# Substitutions in an antibody against a bacterial HTH crp-type domain-containing protein

Target sequence: MSPCQIVYFDANDFRTLIQRSPQLALNMIATMASLLQSLNQKIEDLSLREVTARLCRHLLTRARDEHGEVTDGVRVQLETTKSALAARLGTISETLSRTFKKLQQHGVVAVDRDQVTLLDCDQVQQVAEGDLKL

Starting antibody Fv: VH: EVQLVESGGGLVQPGGSLRLSCAASGFDISFFSLSWVRQAPGKGLEWVATIRSTSGSTYYLDSVKGRFTISRDSSKNTLYLQMNSLRAEDTAVYYCAPARGPEGNYWGQGTLVTVSS VL: DIQMTQSPSSLSASVGDRVTITCKASQNINYMLAWYQQKPGKAPKTLIYLASRLQTGVPSRFSGSGSGTDFTLTISSLQPEDFATYFCLQEYSYTLTFGQGTKVEIK

Structure prediction before any mutation:
Amino acid sequence: MSPCQIVYFDANDFRTLIQRSPQLALNMIATMASLLQSLNQKIEDLSLREVTARLCRHLLTRARDEHGEVTDGVRVQLETTKSALAARLGTISETLSRTFKKLQQHGVVAVDRDQVTLLDCDQVQQVAEGDLKL
Amino acid sequence: EVQLVESGGGLVQPGGSLRLSCAASGFDISFFSLSWVRQAPGKGLEWVATIRSTSGSTYYLDSVKGRFTISRDSSKNTLYLQMNSLRAEDTAVYYCAPARGPEGNYWGQGTLVTVSS
Amino acid sequence: DIQMTQSPSSLSASVGDRVTITCKASQNINYMLAWYQQKPGKAPKTLIYLASRLQTGVPSRFSGSGSGTDFTLTISSLQPEDFATYFCLQEYSYTLTFGQGTKVEIK
């Protein structure tokens, strides 16, 4: 366990400090807002990683169904709307679009409308298994 | 947006060494497999070396294996080609290019390497 | 290594002609083929990637087709600026290989 020092304020003492120095209260509010923003970002990042893994698993399943084997450069035709795919993966269309963009920016897939080309199937598999985090 | 700028070419004696650089902007080179390609005067394009994005595995043209080393520095977003034991047949314009670009591939202007006595 | 056989090696055409260039791979490369244009003293310029996708800024008179082993570049109506050499490139293997090139000349 790491040692720490904890400062305690009774409510009246805290109120007095705020009355003497309103800037203390503003600084505390700014710090709390920053912490909330950081927490929201961490929750979003974890959710995006889970959606990304689910998308890659879906793409591998579709590739295997359409082609028998999964090799670099195979194309997967998305047979549903992006809204329907997002719902199936437990997400919304905006998050799914960000997921596809992330995979493209990392050179894992190429997306053209409803066609997805698997550029690096080893990476698709690693993302699907949770072994590669983007 | 995407730009590739090759540098480090020049005139060198047979048996000498040069280090080529490819400075990239508009994308992160650590996410893409990257290649060096050369073109001798009046000749076609010839692949030289590739470094793979995730594994860092390297691949070389047989005639340069053991003499050339491809590497990268992600902090500088720069690809390198260390060329040792240069020969006259290595004379060419050298280009860098990302491999397997999901939105296409881009070429720089190249850097000339001349190996002669 | 995957060999790329490009044909023809040269052709003569007039402005407005339809031009077709083919590229054959020695093995299946799925859709992992690109087409490049190069003019004398200039760097190559990407036209088509992933067999059929037009690179940003490339005129729509250029098109690519094919998959597996047989690929085609088509220029639907040749323009004066299109007289150049054209190359195919496979990116299926990390040891990239190029076609020998096709020089398109004015008739």
């Amino acid at each position: 366990m790491s040692p720490c020092q904890i400062v305690y304020f009774d409510a009246n003492d805290f109120r007095t400090l705020i009355q003497r120095s309103p800037q203390l209260a503003l600084n505390m509010i700014a710090t709390m807002a920053s912490l909330l923003q950081s927490l929201n970002q961490k929750i979003e990042d974890l959710s995006l990683r889970e959606v990304t893994a689910r998308l890659c698993r879906h793409l591998l399943t579709r590739a295997r169904d359409e082609h028998g084997e999964v090799t670099d450069g195979v194309r997967v035709q998305l047979e549903t709307t992006k809204s329907a795919l997002a719902a199936r993966l437990g997400t919304i269309s905006e998050t799914l679009s960000r997921t596809f963009k992330k995979l493209q920016q990392h050179g894992v897939v190429a997306v053209d409308r409803d066609q997805v080309t698997l550029l690096d199937c080893d990476q698709v598999q690693q993302v699907a298994e949770g072994d590669l985090k983007l | 947006e995407v730009q590739l700028v090759e540098s480090g070419g020049g005139l060198v004696q047979p048996g000498g060494s040069l280090r080529l650089s490819c400075a990239a902007s508009g994308f992160d080179i650590s996410f893409f497999s990257l290649s060096w390609v050369r073109q001798a005067p009046g000749k076609g394009l010839e692949w030289v070396a590739t470094i793979r994005s995730t594994s860092g595995s390297t691949y070389y043209l047989d005639s340069v294996k053991g003499r050339f080393t491809i590497s990268r520095d992600s902090s500088k977003n720069t690809l390198y080609l260390q060329m040792n034991s240069l020969r006259a047949e290595d004379t060419a314009v050298y280009y860098c290019a990302p491999a397997r670009g999901p939105e296409g591939n881009y070429w720089g202007q190249g850097t000339l390497v001349t190996v002669s006595s | 290594d995957i060999q790329m056989t490009q044909s023809p090696s040269s052709l003569s055409a007039s402005v407005g002609d339809r031009v077709t260039i083919t590229c054959k791979a020695s093995q299946n490369i799925n859709y992992m083929l690109a087409w490049y244009q190069q003019k004398p003293g200039k760097a190559p310029k990407t036209l088509i990637y992933l067999a059929s996708r037009l690179q940003t800024g490339v005129p729509s008179r250029f098109s690519g087709s094919g998959s597996g082993t047989d690929f085609t570049l088509t220029i639907s109506s040749l323009q004066p600026e299109d007289f150049a050499t054209y190359f195919c490139l496979q990116e299926y293997s990390y040891t990239l290989t190029f076609g020998q090139g096709t020089k398109v000349e004015i008739k």

Antibody residues carry the prefix H: (heavy chain) or L: (light chain), and unprefixed residues belong to the target. Numbering is sequential along each chain and follows no antibody scheme. Every structure and binding effect here is computed, and none has been measured.

The site includes a loop and strand from Thr71 to Arg75, a stretch running from a helix at His106 to a strand at Asp112, and another from the loop at Leu119 to a helix at Gln123. It is rich in aspartate. In the starting model, H:Arg100 pairs with Asp72, H:Arg52 with Asp120 and Asp122, and L:Arg53 with Asp112.

## Step 1

Q: What do H:F31M in CDR-H1 and H:S53I in CDR-H2 do together?

A: Predicted binding is greatly reduced, so the starting design stays. Originally H:Phe31 rests against His106 and H:Ser53 hydrogen-bonds to Gln123. Methionine lacks the ring and isoleucine the hydroxyl, so either loss could matter. The variant cannot be placed reliably, leaving its contacts unknown.

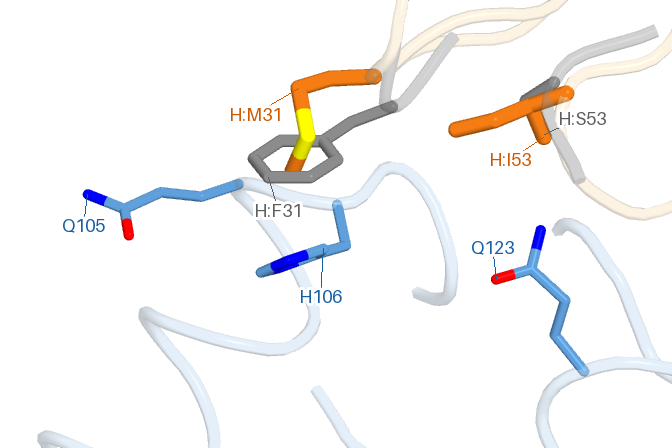
H:F31M and H:S53I near Gln105, His106 and Gln123, with old side chains gray, new ones orange and target residues blue. The close-ups each come from a single predicted structure, whose polar contacts are dashed; the text goes by what most predictions agree on, which may be fewer bonds.

## Step 2

Q: How does the design fare with L:Y31R in CDR-L1 and L:Y92I in CDR-L3?

A: The pair is predicted to be very harmful and is dropped. L:Tyr31 lies against Arg75, while L:Tyr92 only grazes Thr71 and Asp72. The new arginine might repel Arg75, or L:Tyr92 might support the neighbouring loops. With paired substitutions and no dependable model of the complex, the cause stays open.

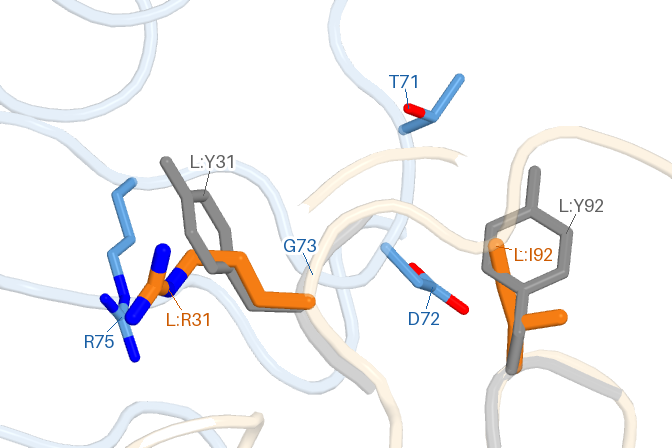
L:Y31R and L:Y92I, overlaid on the earlier design's pose, near Thr71, Asp72, Gly73 and Arg75.

## Step 3

Q: What follows from H:F31Y, which adds a hydroxyl in CDR-H1?

A: Predicted binding is essentially unchanged, and phenylalanine stays. Tyrosine keeps the ring against His106 and adds a hydrogen bond to it. That bond may merely replace bonds to water, bringing little net gain.

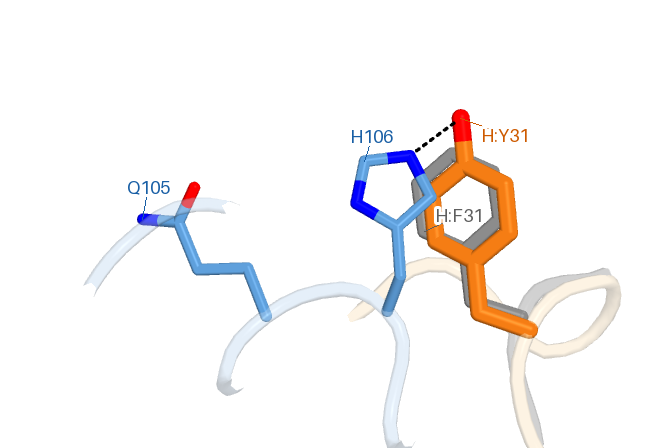
H:F31Y beside Gln105 and His106.

## Step 4

Q: What is the effect of L:M32I in CDR-L1?

A: It is expected to reduce affinity and is not kept. The flexible L:Met32 fits against Asp72 and Gly73, whereas the isoleucine variant has no clear binding position. Isoleucine is also hydrophobic, but it branches right beside the backbone, a shape that may fit poorly here.

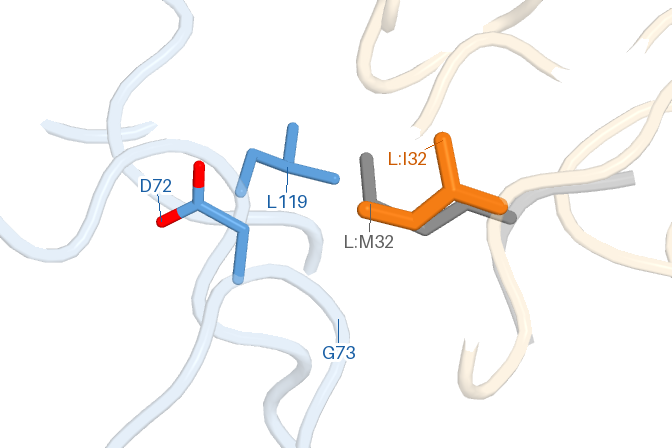
L:M32I with Asp72, Gly73 and Leu119.

## Step 5

Q: What happens when L:Y94W enlarges a ring in CDR-L3?

A: Predicted binding is reduced, so tyrosine remains. Either ring only brushes Asp72 and Asp120, and the differences appear elsewhere. L:Leu50 gains contact with Thr117 and L:Arg53 hydrogen-bonds to Gln115, but H:Phe32 leaves Gly107 and H:Pro102 leaves Ala110 and Leu119. The larger ring may shift the antibody at the expense of heavy-chain packing.

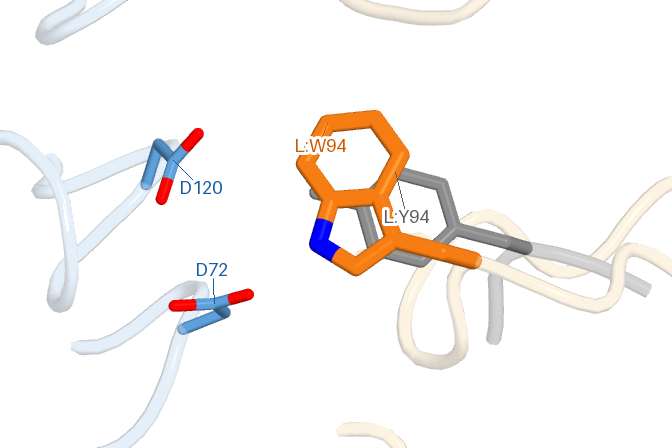
L:Y94W near Asp72 and Asp120.

## Step 6

Q: How do H:S33F in CDR-H1 and H:T54Y in CDR-H2 affect the design?

A: Predicted binding is improved, and both enter the best design so far. H:Thr54 touches and hydrogen-bonds to Gln123. Tyrosine gives up that bond but keeps the contact, and its longer side chain reaches Leu132 and hydrogen-bonds to the His106 backbone. Neither H:Ser33 nor H:Phe33 touches the target consistently, though phenylalanine could shape the loops from within. Neither substitution can be credited alone.

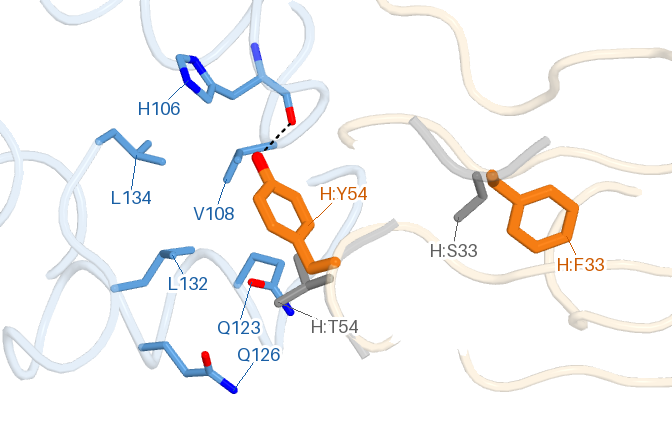
H:T54Y and H:S33F with His106, Gln123, Leu132 and nearby target residues.

## Step 7

Q: What comes of combining H:Y54I in CDR-H2 with L:Y92L in CDR-L3?

A: The combination is expected to reduce affinity sharply and is discarded. H:Ile54 still meets Gln123 but loses Leu132 and the bond to His106. L:Leu92 sits more firmly against Asp72 than the tyrosine does, while L:Leu92's neighbour on that aspartate, L:Met32, loses its contact. The damage could arise on either chain.

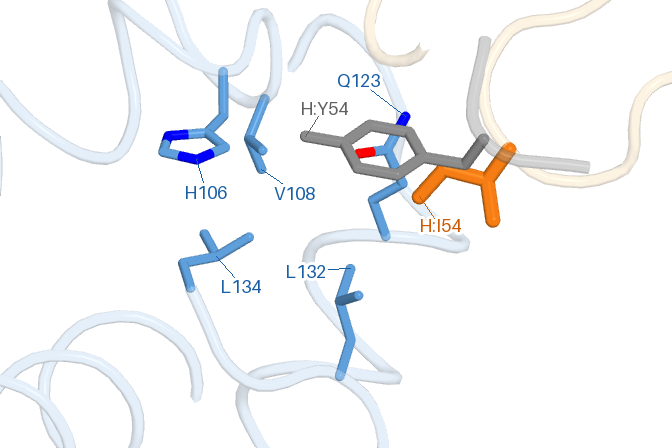
H:Y54I with His106, Gln123 and Leu132 among the surrounding residues.

## Step 8

Q: What does H:P102Q do in CDR-H3?

A: It is predicted to be harmful, so proline stays. H:Pro102 nestles against Gln104, Ala110 and Leu119, whereas glutamine meets Gly107 instead. Contacts of H:Phe32 with Gly107 and H:Tyr54 with Gln123 also disappear, and gains elsewhere, including hydrogen bonds to Gln123 and His106, do not compensate. A compact, rigid ring probably suits this largely nonpolar patch better than a flexible amide.

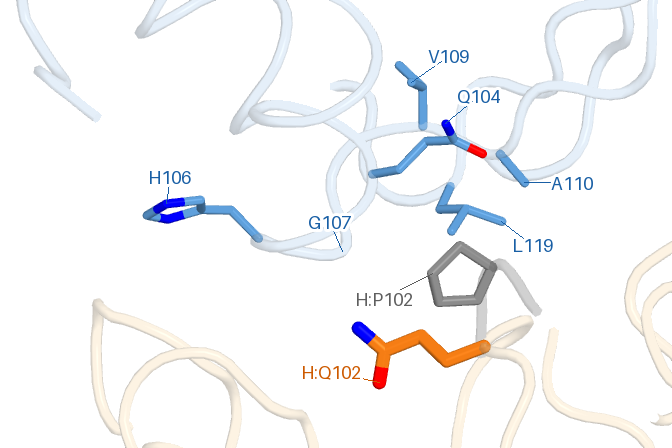
H:P102Q near Gln104, Gly107, Ala110 and Leu119.

## Step 9

Q: How does the design respond to H:R100V in CDR-H3?

A: Predicted binding is greatly reduced, and arginine is retained. H:Arg100 lies along Asp72, forms a salt bridge with it and hydrogen-bonds to the Leu119 backbone. Valine's short, neutral side chain can supply neither polar interaction, a likely explanation, although the variant's placement is too uncertain to show contacts.

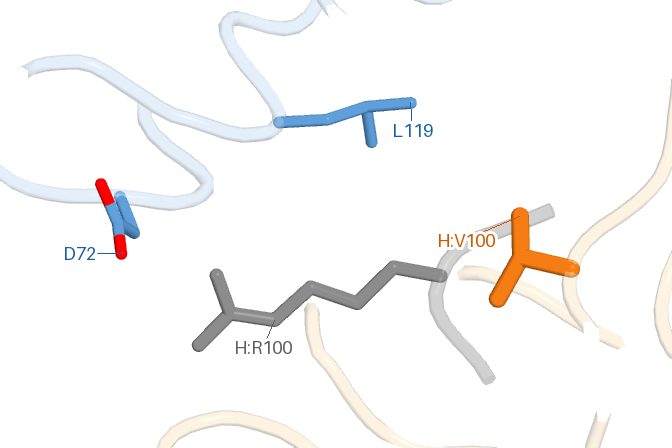
H:R100V, overlaid on the earlier design's pose, with Asp72 and Leu119.

## Step 10

Q: What is the effect of L:M32L in CDR-L1?

A: It is expected to enhance affinity and is carried forward. Leucine keeps methionine's contacts with Asp72 and Gly73, and a hydrogen bond appears between the backbones of L:Tyr31 and Gly73. Leucine is less flexible than methionine and branches farther out than the isoleucine of step 4, which may let the loop settle against the target strand.

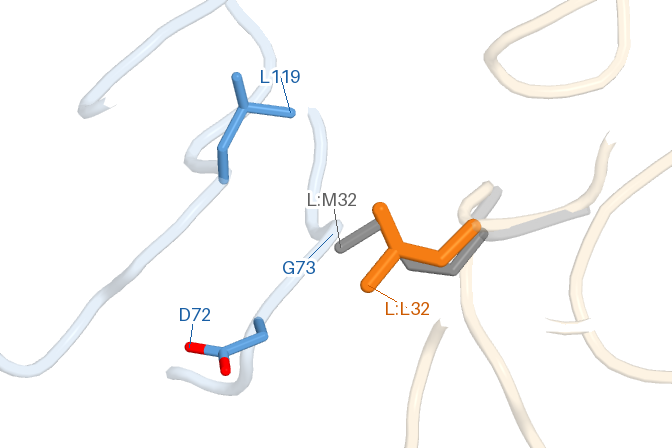
L:M32L with Asp72, Gly73 and Leu119.

## Step 11

Q: What happens when L:S52D puts a negative charge in CDR-L2?

A: The substitution is predicted to be helpful and joins the best design so far. Serine scarcely reaches Arg75, but aspartate forms a salt bridge with it. L:Arg53 now also lies close to Arg75, and the carboxylate may ease the repulsion between these positive charges.

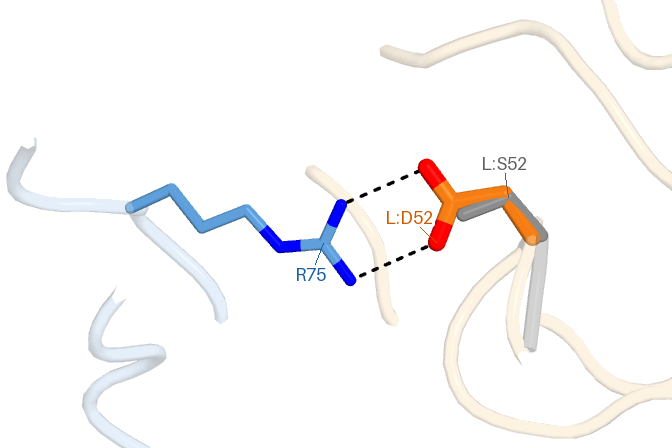
L:S52D beside Arg75.

## Step 12

Q: What follows from H:Y54N in CDR-H2?

A: Predicted binding is about the same, and tyrosine stays. Asparagine remains against Gln123 but loses Leu132 and the bond to the His106 backbone. Those contacts therefore seem dispensable here, which cautions against using them alone to explain step 6.

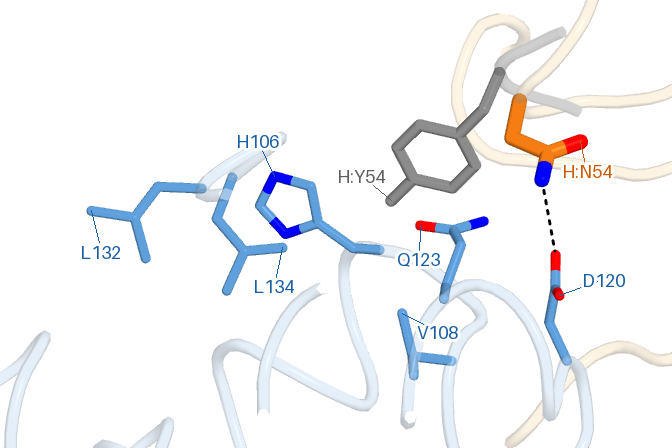
H:Y54N near His106, Asp120, Gln123 and Leu132.

## Step 13

Q: What do H:Y54S in CDR-H2 and L:D52S in CDR-L2 do together?

A: Predicted binding is reduced, and neither is kept. H:Ser54 retains only a faint contact with Gln123, and L:Ser52 gives up the salt bridge to Arg75. Undoing step 11 plausibly explains some of the loss, while the share due to H:Ser54 is unknown.

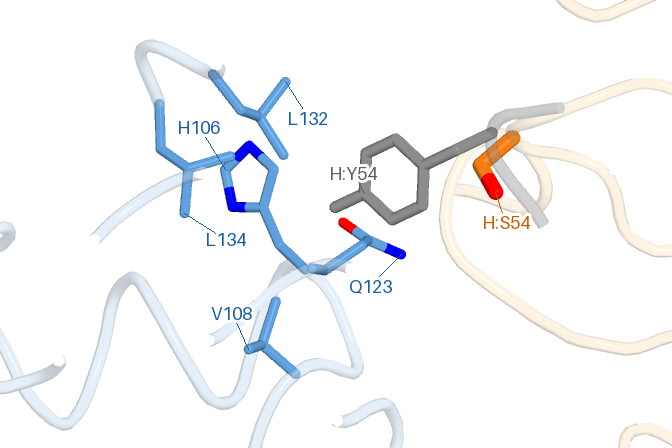
H:Y54S near His106, Gln123 and Leu132.

## Step 14

Q: How does H:R100Q in CDR-H3 fare?

A: It is predicted to be very harmful, so arginine stays. Glutamine loses the Asp72 salt bridge and the backbone bond to Leu119, which it only skims. H:Tyr54 also loses its bond to His106. Together with step 9, this suggests that the position needs arginine's charge and reach, and that polarity alone is insufficient.

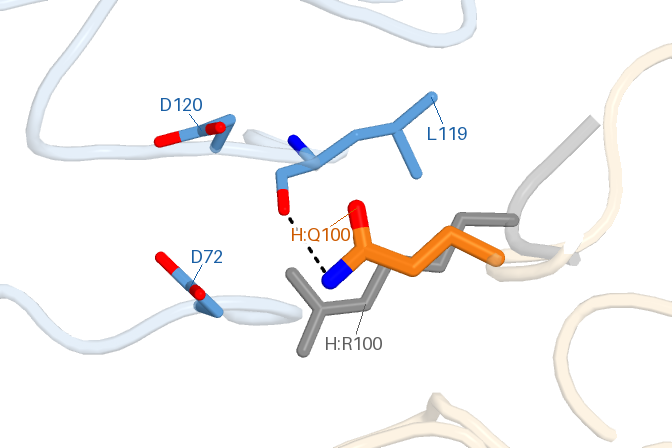
H:R100Q with Asp72, Leu119 and Asp120.

## Step 15

Q: What does L:L50W do in CDR-L2?

A: It is expected to reduce affinity greatly and is dropped. Tryptophan keeps leucine's contact with Leu119, still bonds through its backbone to Arg75, and also reaches Ala110. H:Ser53 gains a bond to Gln123, but those from H:Tyr54 to His106 and L:Tyr31 to Gly73 vanish. The bulky ring may push the rest of the interface out of position.

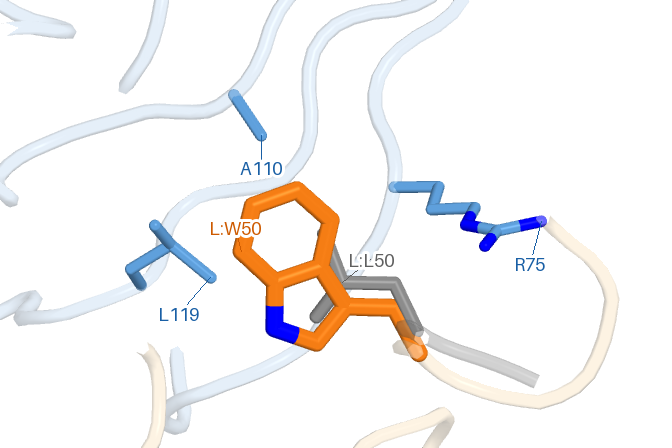
L:L50W with Arg75, Ala110 and Leu119.

## Step 16

Q: What is the effect of L:Y31Q in CDR-L1?

A: It is predicted to be harmless but no better, so tyrosine remains. Glutamine likewise lies against Arg75 and preserves the backbone bond with Gly73. An aromatic ring appears unnecessary for either interaction.

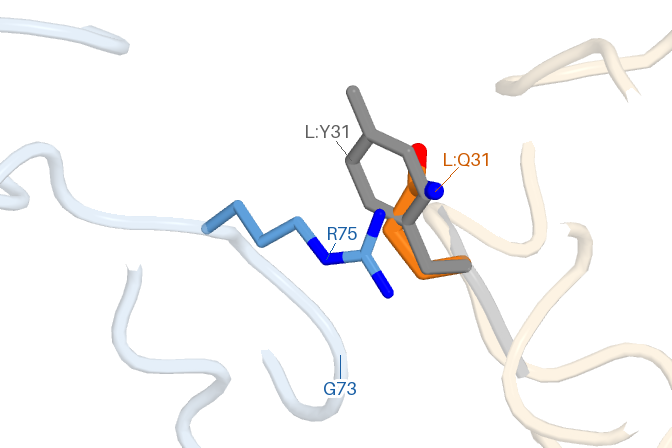
L:Y31Q beside Gly73 and Arg75.

## The final design and what the target wants

The best design overall carries H:S33F, H:T54Y, L:M32L and L:S52D. Its predicted binding is greatly improved over the start, and its interface is modelled with confidence.

Final sequence: VH: EVQLVESGGGLVQPGGSLRLSCAASGFDISFFFLSWVRQAPGKGLEWVATIRSYSGSTYYLDSVKGRFTISRDSSKNTLYLQMNSLRAEDTAVYYCAPARGPEGNYWGQGTLVTVSS VL: DIQMTQSPSSLSASVGDRVTITCKASQNINYLLAWYQQKPGKAPKTLIYLADRLQTGVPSRFSGSGSGTDFTLTISSLQPEDFATYFCLQEYSYTLTFGQGTKVEIK

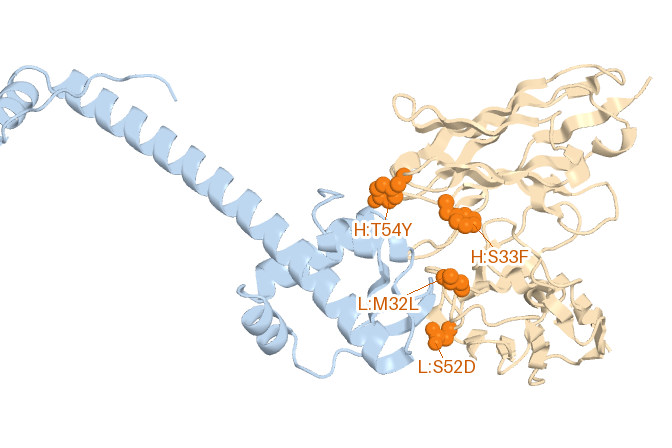
The final complex, with the target pale blue, the antibody pale orange and side chains that differ from the start as orange spheres.

The predictions favor complementary charges, above all H:Arg100 against Asp72, along with L:Asp52 against Arg75. The salt bridges of H:Arg52 and L:Arg53 also feature in the final model, as do hydrogen bonds from L:Asn30 to Thr71 and Asp72, although no step tests these positions.

Around the charges, they favor modestly sized nonpolar side chains: L:Leu32 against Asp72 and Gly73, and H:Pro102 and L:Leu50 against Leu119. H:Phe33 and H:Tyr54 are favored as a pair, with asparagine serving about as well at H:54. Phenylalanine or tyrosine suits H:31, and tyrosine or glutamine suits L:31.

They disfavor valine or glutamine at H:100, glutamine at H:102, isoleucine at L:32, and tryptophan at L:50 or L:94. Replacing L:Tyr92 also deserves caution, since both variants that do so have much weaker predicted binding, though each carries a second substitution.